The target is the Holliday junction resolvase RuvC from Alphaproteobacteria, an enzyme that cuts four-way DNA junctions during recombination. The site consists of a helix near its C-terminus, the tail that follows, and neighbouring loops and helices.

Target sequence: MTERPPHLTLAVHPHRHGFGWVAFTGPFAVFDWGMVKARRNKNALCLGKVEALIDRFTPEAVVLEAYEAPNAKRADRLARLCRAIAALAADRGADVAIYTRADVAACFLDVGARTRDEVALAVVRHVDAFRHRLPKRRKPWQAEDERMALFSAAALVLTHYRLGAATLFDGLKDEAGP

Starting design, a 70-residue minibinder: GLEEFMRRRRALVQRRFEEFLERNFGGVSEENKANSPYYQGIIRRLDEKGAEVLALNRRRYIAWEARQAQ

The two are predicted to dock like this:
């Protein structure tokens, strides 16, 4: 039982000071999770750490957020990091799935969660392992993505499973006669 | 005819549904499923999409059959 579990999905959620990550073997089955801090050479350090995670877990899928930069140059770095992570994952043979904030929001609106705090609660109700990881009230100087990094990554995985379900029957639409 | 066609299509939908559930939720207790709005939402969505596909299959078969009679 030392082999990697099958069907592992890894989500990585970068933010200004590192990234959060989770690995699931199924929609209810969290295998592992963590957070990485990066102060200097942020993209190089983060990419190296993600490479180690991919090499360790050999995931079938790597899930990322489609990073839209609302502001200038700092957001450019995160967009470059996300693209580099996607390229790395593809090079390692993983399926790469990328979802917008709107995709994630739609997934959780259906269960009544609109704010990031509500999404985190919905994740905890679904995946009990995160119960004691709910983040404290955000301090004024703390970016929301930093506070919520773990739960943003978990929300990406759950969105991935839900959207896979939504397309399950698409191949059957094309048949019309005998 | 139509009834046989639809029987085959329902079986295909059911098989994909069962395979998806086993792969993604196999081993999950009925209690955990009942307590997860996320799981319930997935099941509702699958039921809706399955019904939609079957309705489309039915409409297209009827249209095909009508063209054969002309």
């Amino acid at each position: 039982m030392t082999e990697r579990p099958p069907h592992l999905t890894l989500a990585v959620h970068p933010h200004r000071h590192g990234f959060g990550w989770v690995a699931f073997t199924g929609p209810f089955a969290v295998f592992d999770w963590g957070m990485v801090k990066a102060r200097r050479n942020k993209n190089a350090l983060c990419l190296g750490k993600v490479e180690a995670l991919i090499d360790r877990f050999t995931p079938e899928a790597v899930v990322l957020e489609a990073y839209e930069a609302p502001n200038a140059k700092r957001a450019d770095r995160l967009a470059r990091l996300c693209r580099a992570i996607a390229a790395l994952a593809a090079d390692r043979g993983a399926d790469v799935a990328i979802y917008t904030r709107a995709d994630v929001a739609a997934c959780f609106l259906d269960v009544g969660a609109r704010t990031r705090d509500e999404v985190a609660l919905a994740v905890v109700r679904h995946v009990d392992a995160f119960r004691h990881r709910l983040p404290k009230r955000r301090k004024p100087w703390q970016a929301e993505d930093e506070r919520m990094a773990l739960f943003s990554a978990a929300a990406l995985v759950l969105t991935h499973y839900r959207l896979g379900a939504a397309t399950l029957f698409d191949g059957l639409k094309d048949e019309a006669g005998p | 005819g139509l009834e046989e066609f639809m029987r085959r299509r329902r079986a295909l939908v059911q098989r994909r549904f069962e395979e998806f559930l086993e792969r993604n939720f196999g081993g999950v207790s009925e209690e955990n499923k009942a307590n997860s709005p996320y799981y319930q939402g997935i099941i509702r969505r699958l039921d809706e999409k399955g019904a939609e596909v079957l309705a489309l299959n039915r409409r297209r078969y009827i249209a095909w059959e009508a063209r054969q009679a002309q």

On the target, Ala165, Leu168, Phe169 and Leu172 form a hydrophobic stripe along the helix, leading to a tail that ends at Pro178. Beside it lies a patch made of Pro27, Phe28, His126 and Leu158, with the charged Glu60, Asp110 and Arg162 nearby. The binder meets this surface mainly with its first and third helices. All structures and effects described here come from computation, and none has been measured in an experiment. Each trial is made on the best design so far, the incumbent, and is compared with it.

Trial 1 makes V13R/F17V in the first helix, and predicted affinity decreases. In the incumbent, binder Val13 rests against target Phe169, while binder Phe17 only grazes Leu168 and Phe169. The variant cannot be placed reliably on the target, so its contacts are unknown. A long, charged arginine may fit poorly where valine meets an aromatic ring, but the two changes cannot be judged separately.

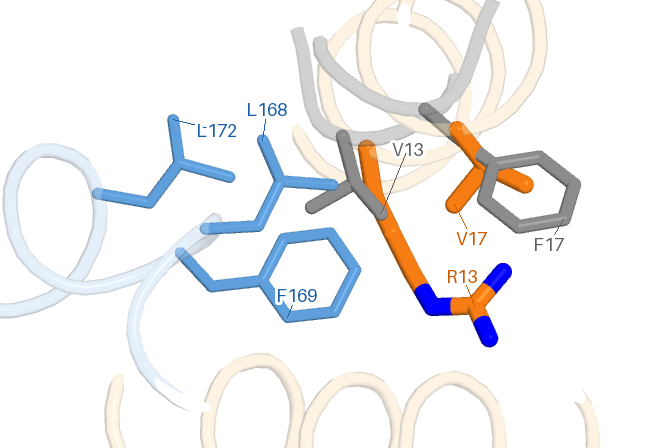
V13R/F17V is shown with the old side chains in gray, the new ones in orange, and target Leu168, Phe169 and Leu172 in blue. These views use one predicted model apiece and draw its polar contacts as dashes; the text goes by what most predictions agree on, which may be fewer bonds.

With F5V in trial 2, predicted affinity decreases. Binder Phe5 makes only glancing contact with Gly177 in the target's tail, and the valine variant yields no dependable model of the complex. So small a contact does not explain the loss.

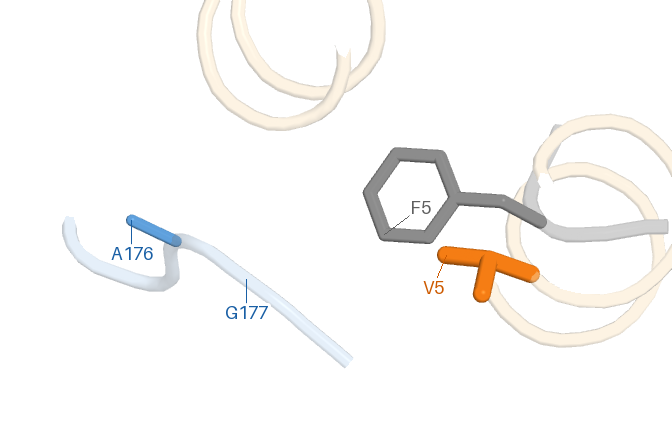
F5V is shown beside target Ala176 and Gly177.

Trial 3 introduces N32I, and predicted affinity increases. Asn32, in the binder's second helix, hardly reaches target Phe28, whereas isoleucine packs against the ring. A hydrogen bond between binder Ser36 and target His126 disappears, so the added nonpolar contact seems to outweigh that loss. N32I is carried forward.

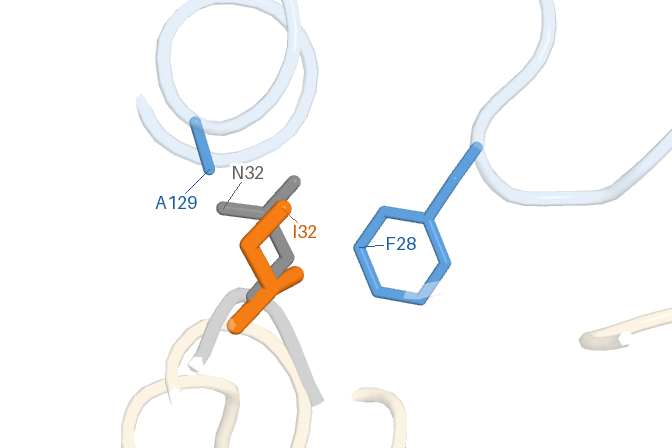
N32I is shown with target Phe28 and Ala129.

In trial 4, F17I/Y38Q decreases predicted affinity. Binder Tyr38, in the third helix, lies against target His126 and Leu158 and hydrogen bonds to the Leu158 backbone. Glutamine keeps the His126 contact and bonds to target Arg162, but lets go of Leu158. Binder Ile17 now packs against target Phe169 and binder Arg45 against Arg162, while binder Leu46 loses Leu168 and Phe169. Removing the tyrosine is a plausible cause, although the pair leaves this unproven.

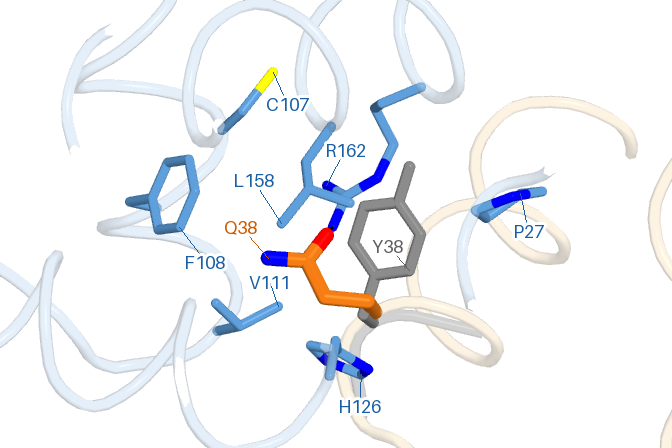
Y38Q is shown among target residues including Pro27, His126, Leu158 and Arg162.

Trial 5 tests L56K, and predicted affinity decreases. Binder Leu56 leans on target Lys173, whose long carbon chain can serve as a packing surface. The variant's placement is uncertain, but a second lysine would bring like charges together, which may account for the result.

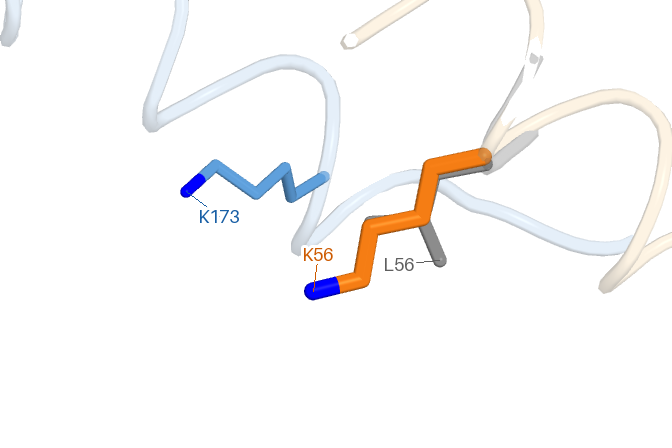
L56K is shown next to target Lys173.

For V13I/L46W in trial 6, predicted affinity decreases sharply. Both binder positions face the target's hydrophobic stripe, with Val13 on Phe169 and Leu46 on Ala165, Leu168 and Phe169. No trustworthy arrangement emerges for the variant. Both changes add bulk where the surfaces already meet, so crowding is a reasonable inference. Tryptophan is the much larger addition, but its effect is not isolated.

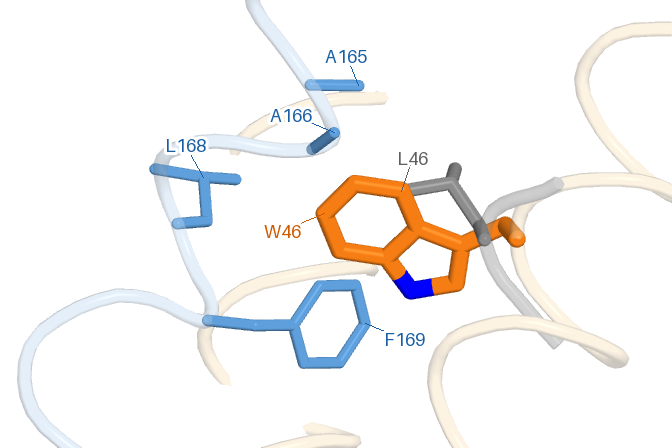
L46W is shown with target Ala165, Ala166, Leu168 and Phe169.

Trial 7 makes Y38E, which brings a large decrease in predicted affinity. The change removes the binder ring that sits against target His126 and Leu158, along with the hydroxyl able to donate a hydrogen bond to the backbone. The new complex is too uncertain to read. A short, charged carboxylate is probably a poor substitute in this partly nonpolar setting, and this single change supports the suspicion about Tyr38 from trial 4.

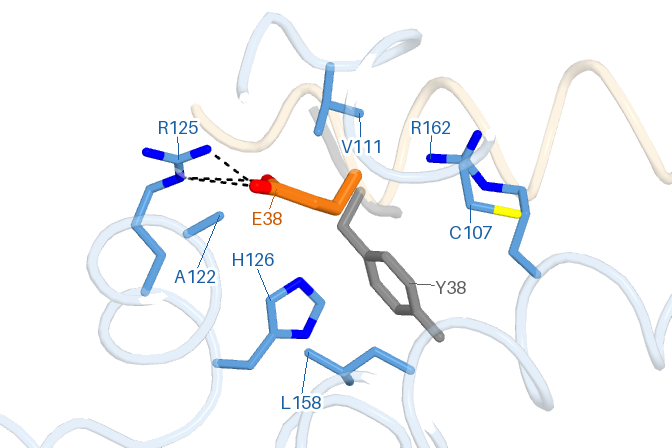
Y38E is shown among target residues including Val111, Arg125, His126, Leu158 and Arg162.

In trial 8 the change is F25W, and predicted affinity decreases steeply. Binder Phe25 fits against target Pro27 and Phe28, and with tryptophan the model settles on no clear binding geometry. Aromatic character alone is evidently not enough, which suggests that the space suits a single ring better than the wider indole.

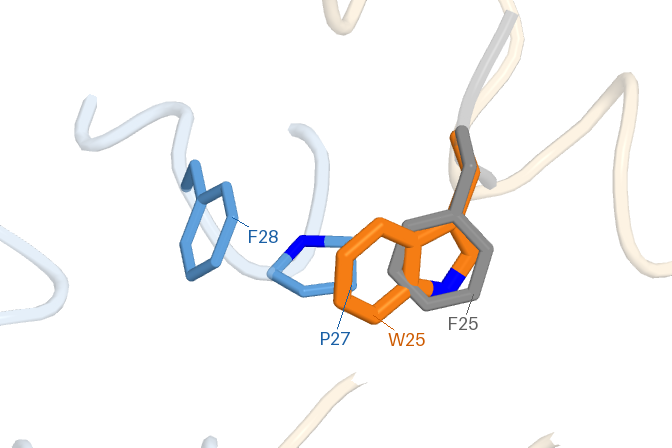
F25W is shown with target Pro27 and Phe28.

Trial 9 tests R16K, and predicted affinity increases. Binder Arg16 lies across target Leu168, Phe169 and Leu172 and hydrogen bonds to the Leu168 backbone. Lysine keeps the packing without the hydrogen bond, so the contacts offer no direct explanation for the gain. Its slimmer end may simply sit more easily on the stripe. R16K joins N32I in the incumbent.

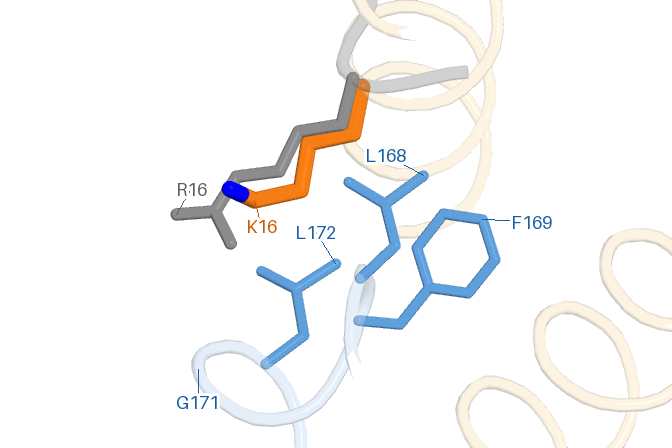
R16K is shown with target Leu168, Phe169, Gly171 and Leu172.

With G50N in trial 10, predicted affinity decreases. Binder Gly50 only brushes target Phe169. Asparagine packs against that ring, but binder Leu46 loses its own contact with it. Glycine probably leaves room for Phe169 to settle against the third helix, and filling that room trades a nonpolar partner for a polar one.

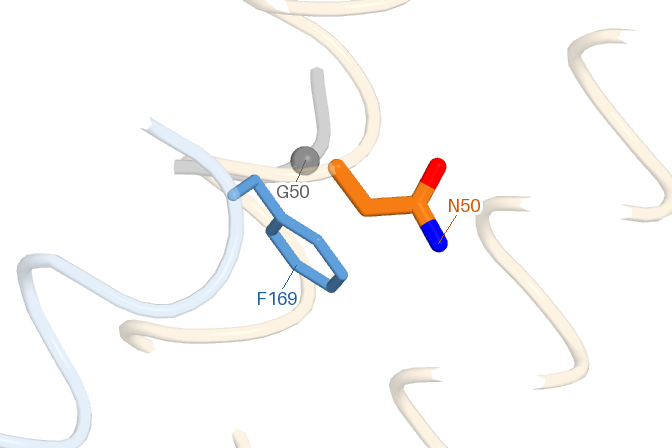
G50N is shown beside target Phe169.

Trial 11 combines F20W/G41D, and predicted affinity decreases. Binder Trp20 covers target Ala165 and Leu168, as the phenylalanine does. Binder Gly41 scarcely meets target Arg162, while the aspartate forms a salt bridge with it but also comes close to the negative charge of target Asp110. That repulsion could cancel the benefit of the bridge, although this trial alone cannot assign the loss to either change.

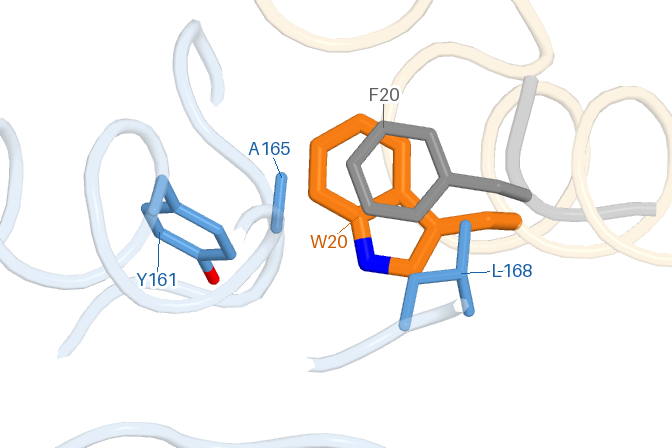
F20W is shown with target Tyr161, Ala165 and Leu168.

In trial 12, I32L leaves predicted affinity about the same. In the incumbent's model, binder Ile32 touches target Phe130 as well as Phe28, and leucine retains only Phe28. Either aliphatic side chain appears adequate as long as it covers Phe28. The incumbent keeps isoleucine.

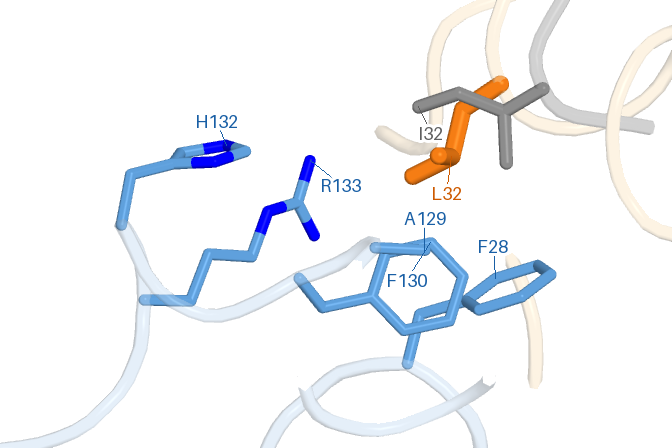
I32L is shown among target residues including Phe28, Ala129 and Phe130.

Trial 13 makes F17R, and predicted affinity increases. Like the phenylalanine before it, binder Arg17 only skims target Leu168 and Phe169. The differences appear elsewhere, as binder Arg9 gains packing with target Leu172, binder Phe20 with target Gly164, and binder Tyr38 with target Pro27. The benefit may therefore be indirect, with a polar residue at the rim letting the binder seat a little differently. F17R is carried forward.

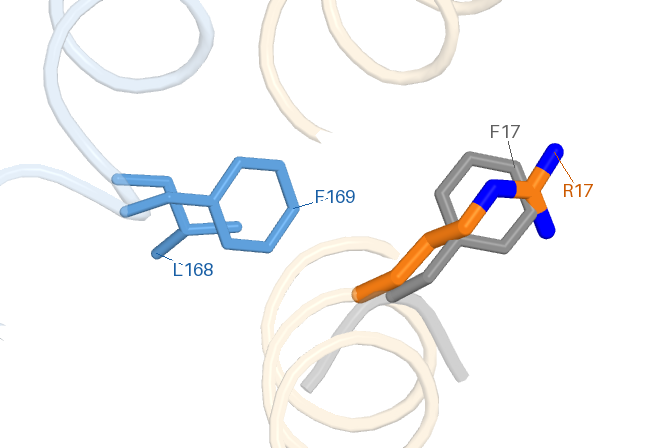
F17R is shown with target Leu168 and Phe169.

For F20W/R45I in trial 14, predicted affinity increases. Binder Arg45 rests on target Ala165 and Ala166 but holds its positive charge near target Arg162. Isoleucine keeps the alanine contacts, removes the like charge and packs against Arg162 itself. Binder Trp20 meets the same target residues as Phe20, namely Gly164, Ala165 and Leu168. Elsewhere, binder Arg17 closes onto target Phe169, while binder Arg9 and Asn24 lose packing with target Leu172 and Pro27, respectively. Since F20W also appears in the unfavorable pair of trial 11, relief of repulsion at position 45 is an appealing explanation, but neither change is tested alone. Both enter the incumbent.

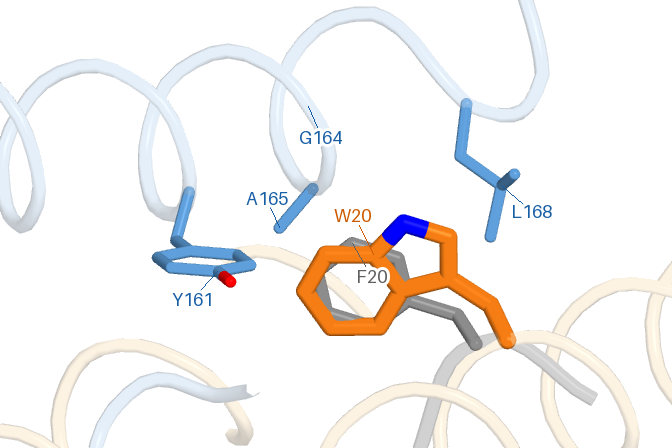
F20W is shown with target Tyr161, Gly164, Ala165 and Leu168.

Trial 15 introduces K16Q, and predicted affinity is essentially unchanged. Glutamine keeps the lysine's packing with target Phe169 and Leu172 and gives up Leu168. A positive charge therefore seems unnecessary at binder position 16, where two side chains smaller than arginine perform alike. Lys16 stays.

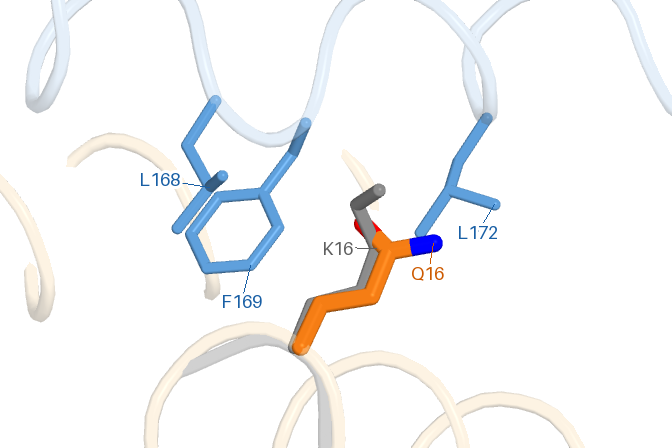
K16Q is shown with target Leu168, Phe169 and Leu172.

With K49M in trial 16, predicted affinity holds roughly steady. Binder Lys49 and its methionine replacement both lie against target Ala166 and Phe169. The lysine's carbon chain presumably already supplies the nonpolar surface that methionine offers, and the change is not kept.

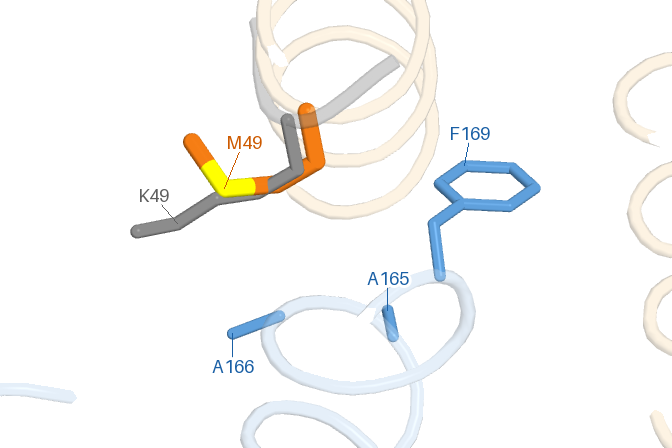
K49M is shown with target Ala165, Ala166 and Phe169.

The best design overall is the incumbent from trial 14, carrying R16K/F17R/F20W/N32I/R45I. Its predicted affinity is far higher than that of the start, and its interface is modelled with confidence.

Final sequence: GLEEFMRRRRALVQRKREEWLERNFGGVSEEIKANSPYYQGIIRILDEKGAEVLALNRRRYIAWEARQAQ

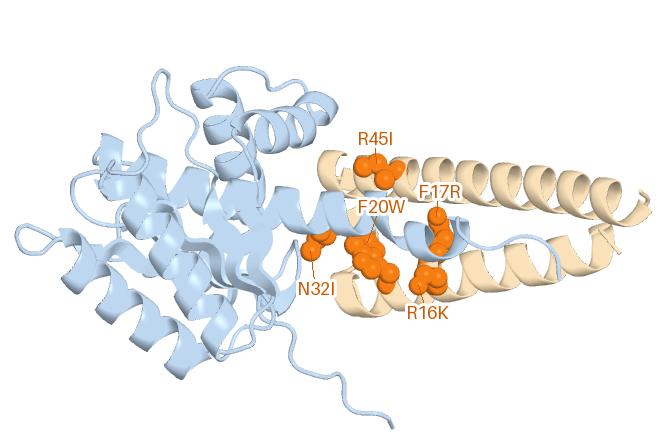
The whole final complex is shown with the target in pale blue, the binder in pale orange, and the side chains that differ from the start as orange spheres.

The predictions favor a binder that covers the target's stripe from Ala165 to Leu172 with closely fitted nonpolar surface. On the binder, this means modest aliphatic residues at Val13 and Leu46, an aromatic ring at position 20, and open space at Gly50. Flexible chains serve alongside them, with lysine or glutamine at 16 and lysine or methionine at 49, while arginine is preferred to phenylalanine at the rim position 17. On the neighbouring patch, the favored arrangement has binder Phe25 against target Pro27 and Phe28, isoleucine or leucine at binder position 32 over Phe28, and binder Tyr38 against target His126 and Leu158 with its backbone hydrogen bond. Uncharged aliphatic residues appear to suit binder positions 45 and 56, opposite target Arg162 and Lys173, and binder Phe5 is preferred to valine for reasons that remain unclear.

The predictions argue most strongly against glutamate at binder position 38, tryptophan at 25, and enlarging 13 and 46 together. More tentatively, they discourage placing a like charge beside target Asp110, Arg162 or Lys173. A new hydrogen bond or salt bridge does not by itself ensure higher predicted affinity at this site, where the fit of the nonpolar surfaces appears to matter more.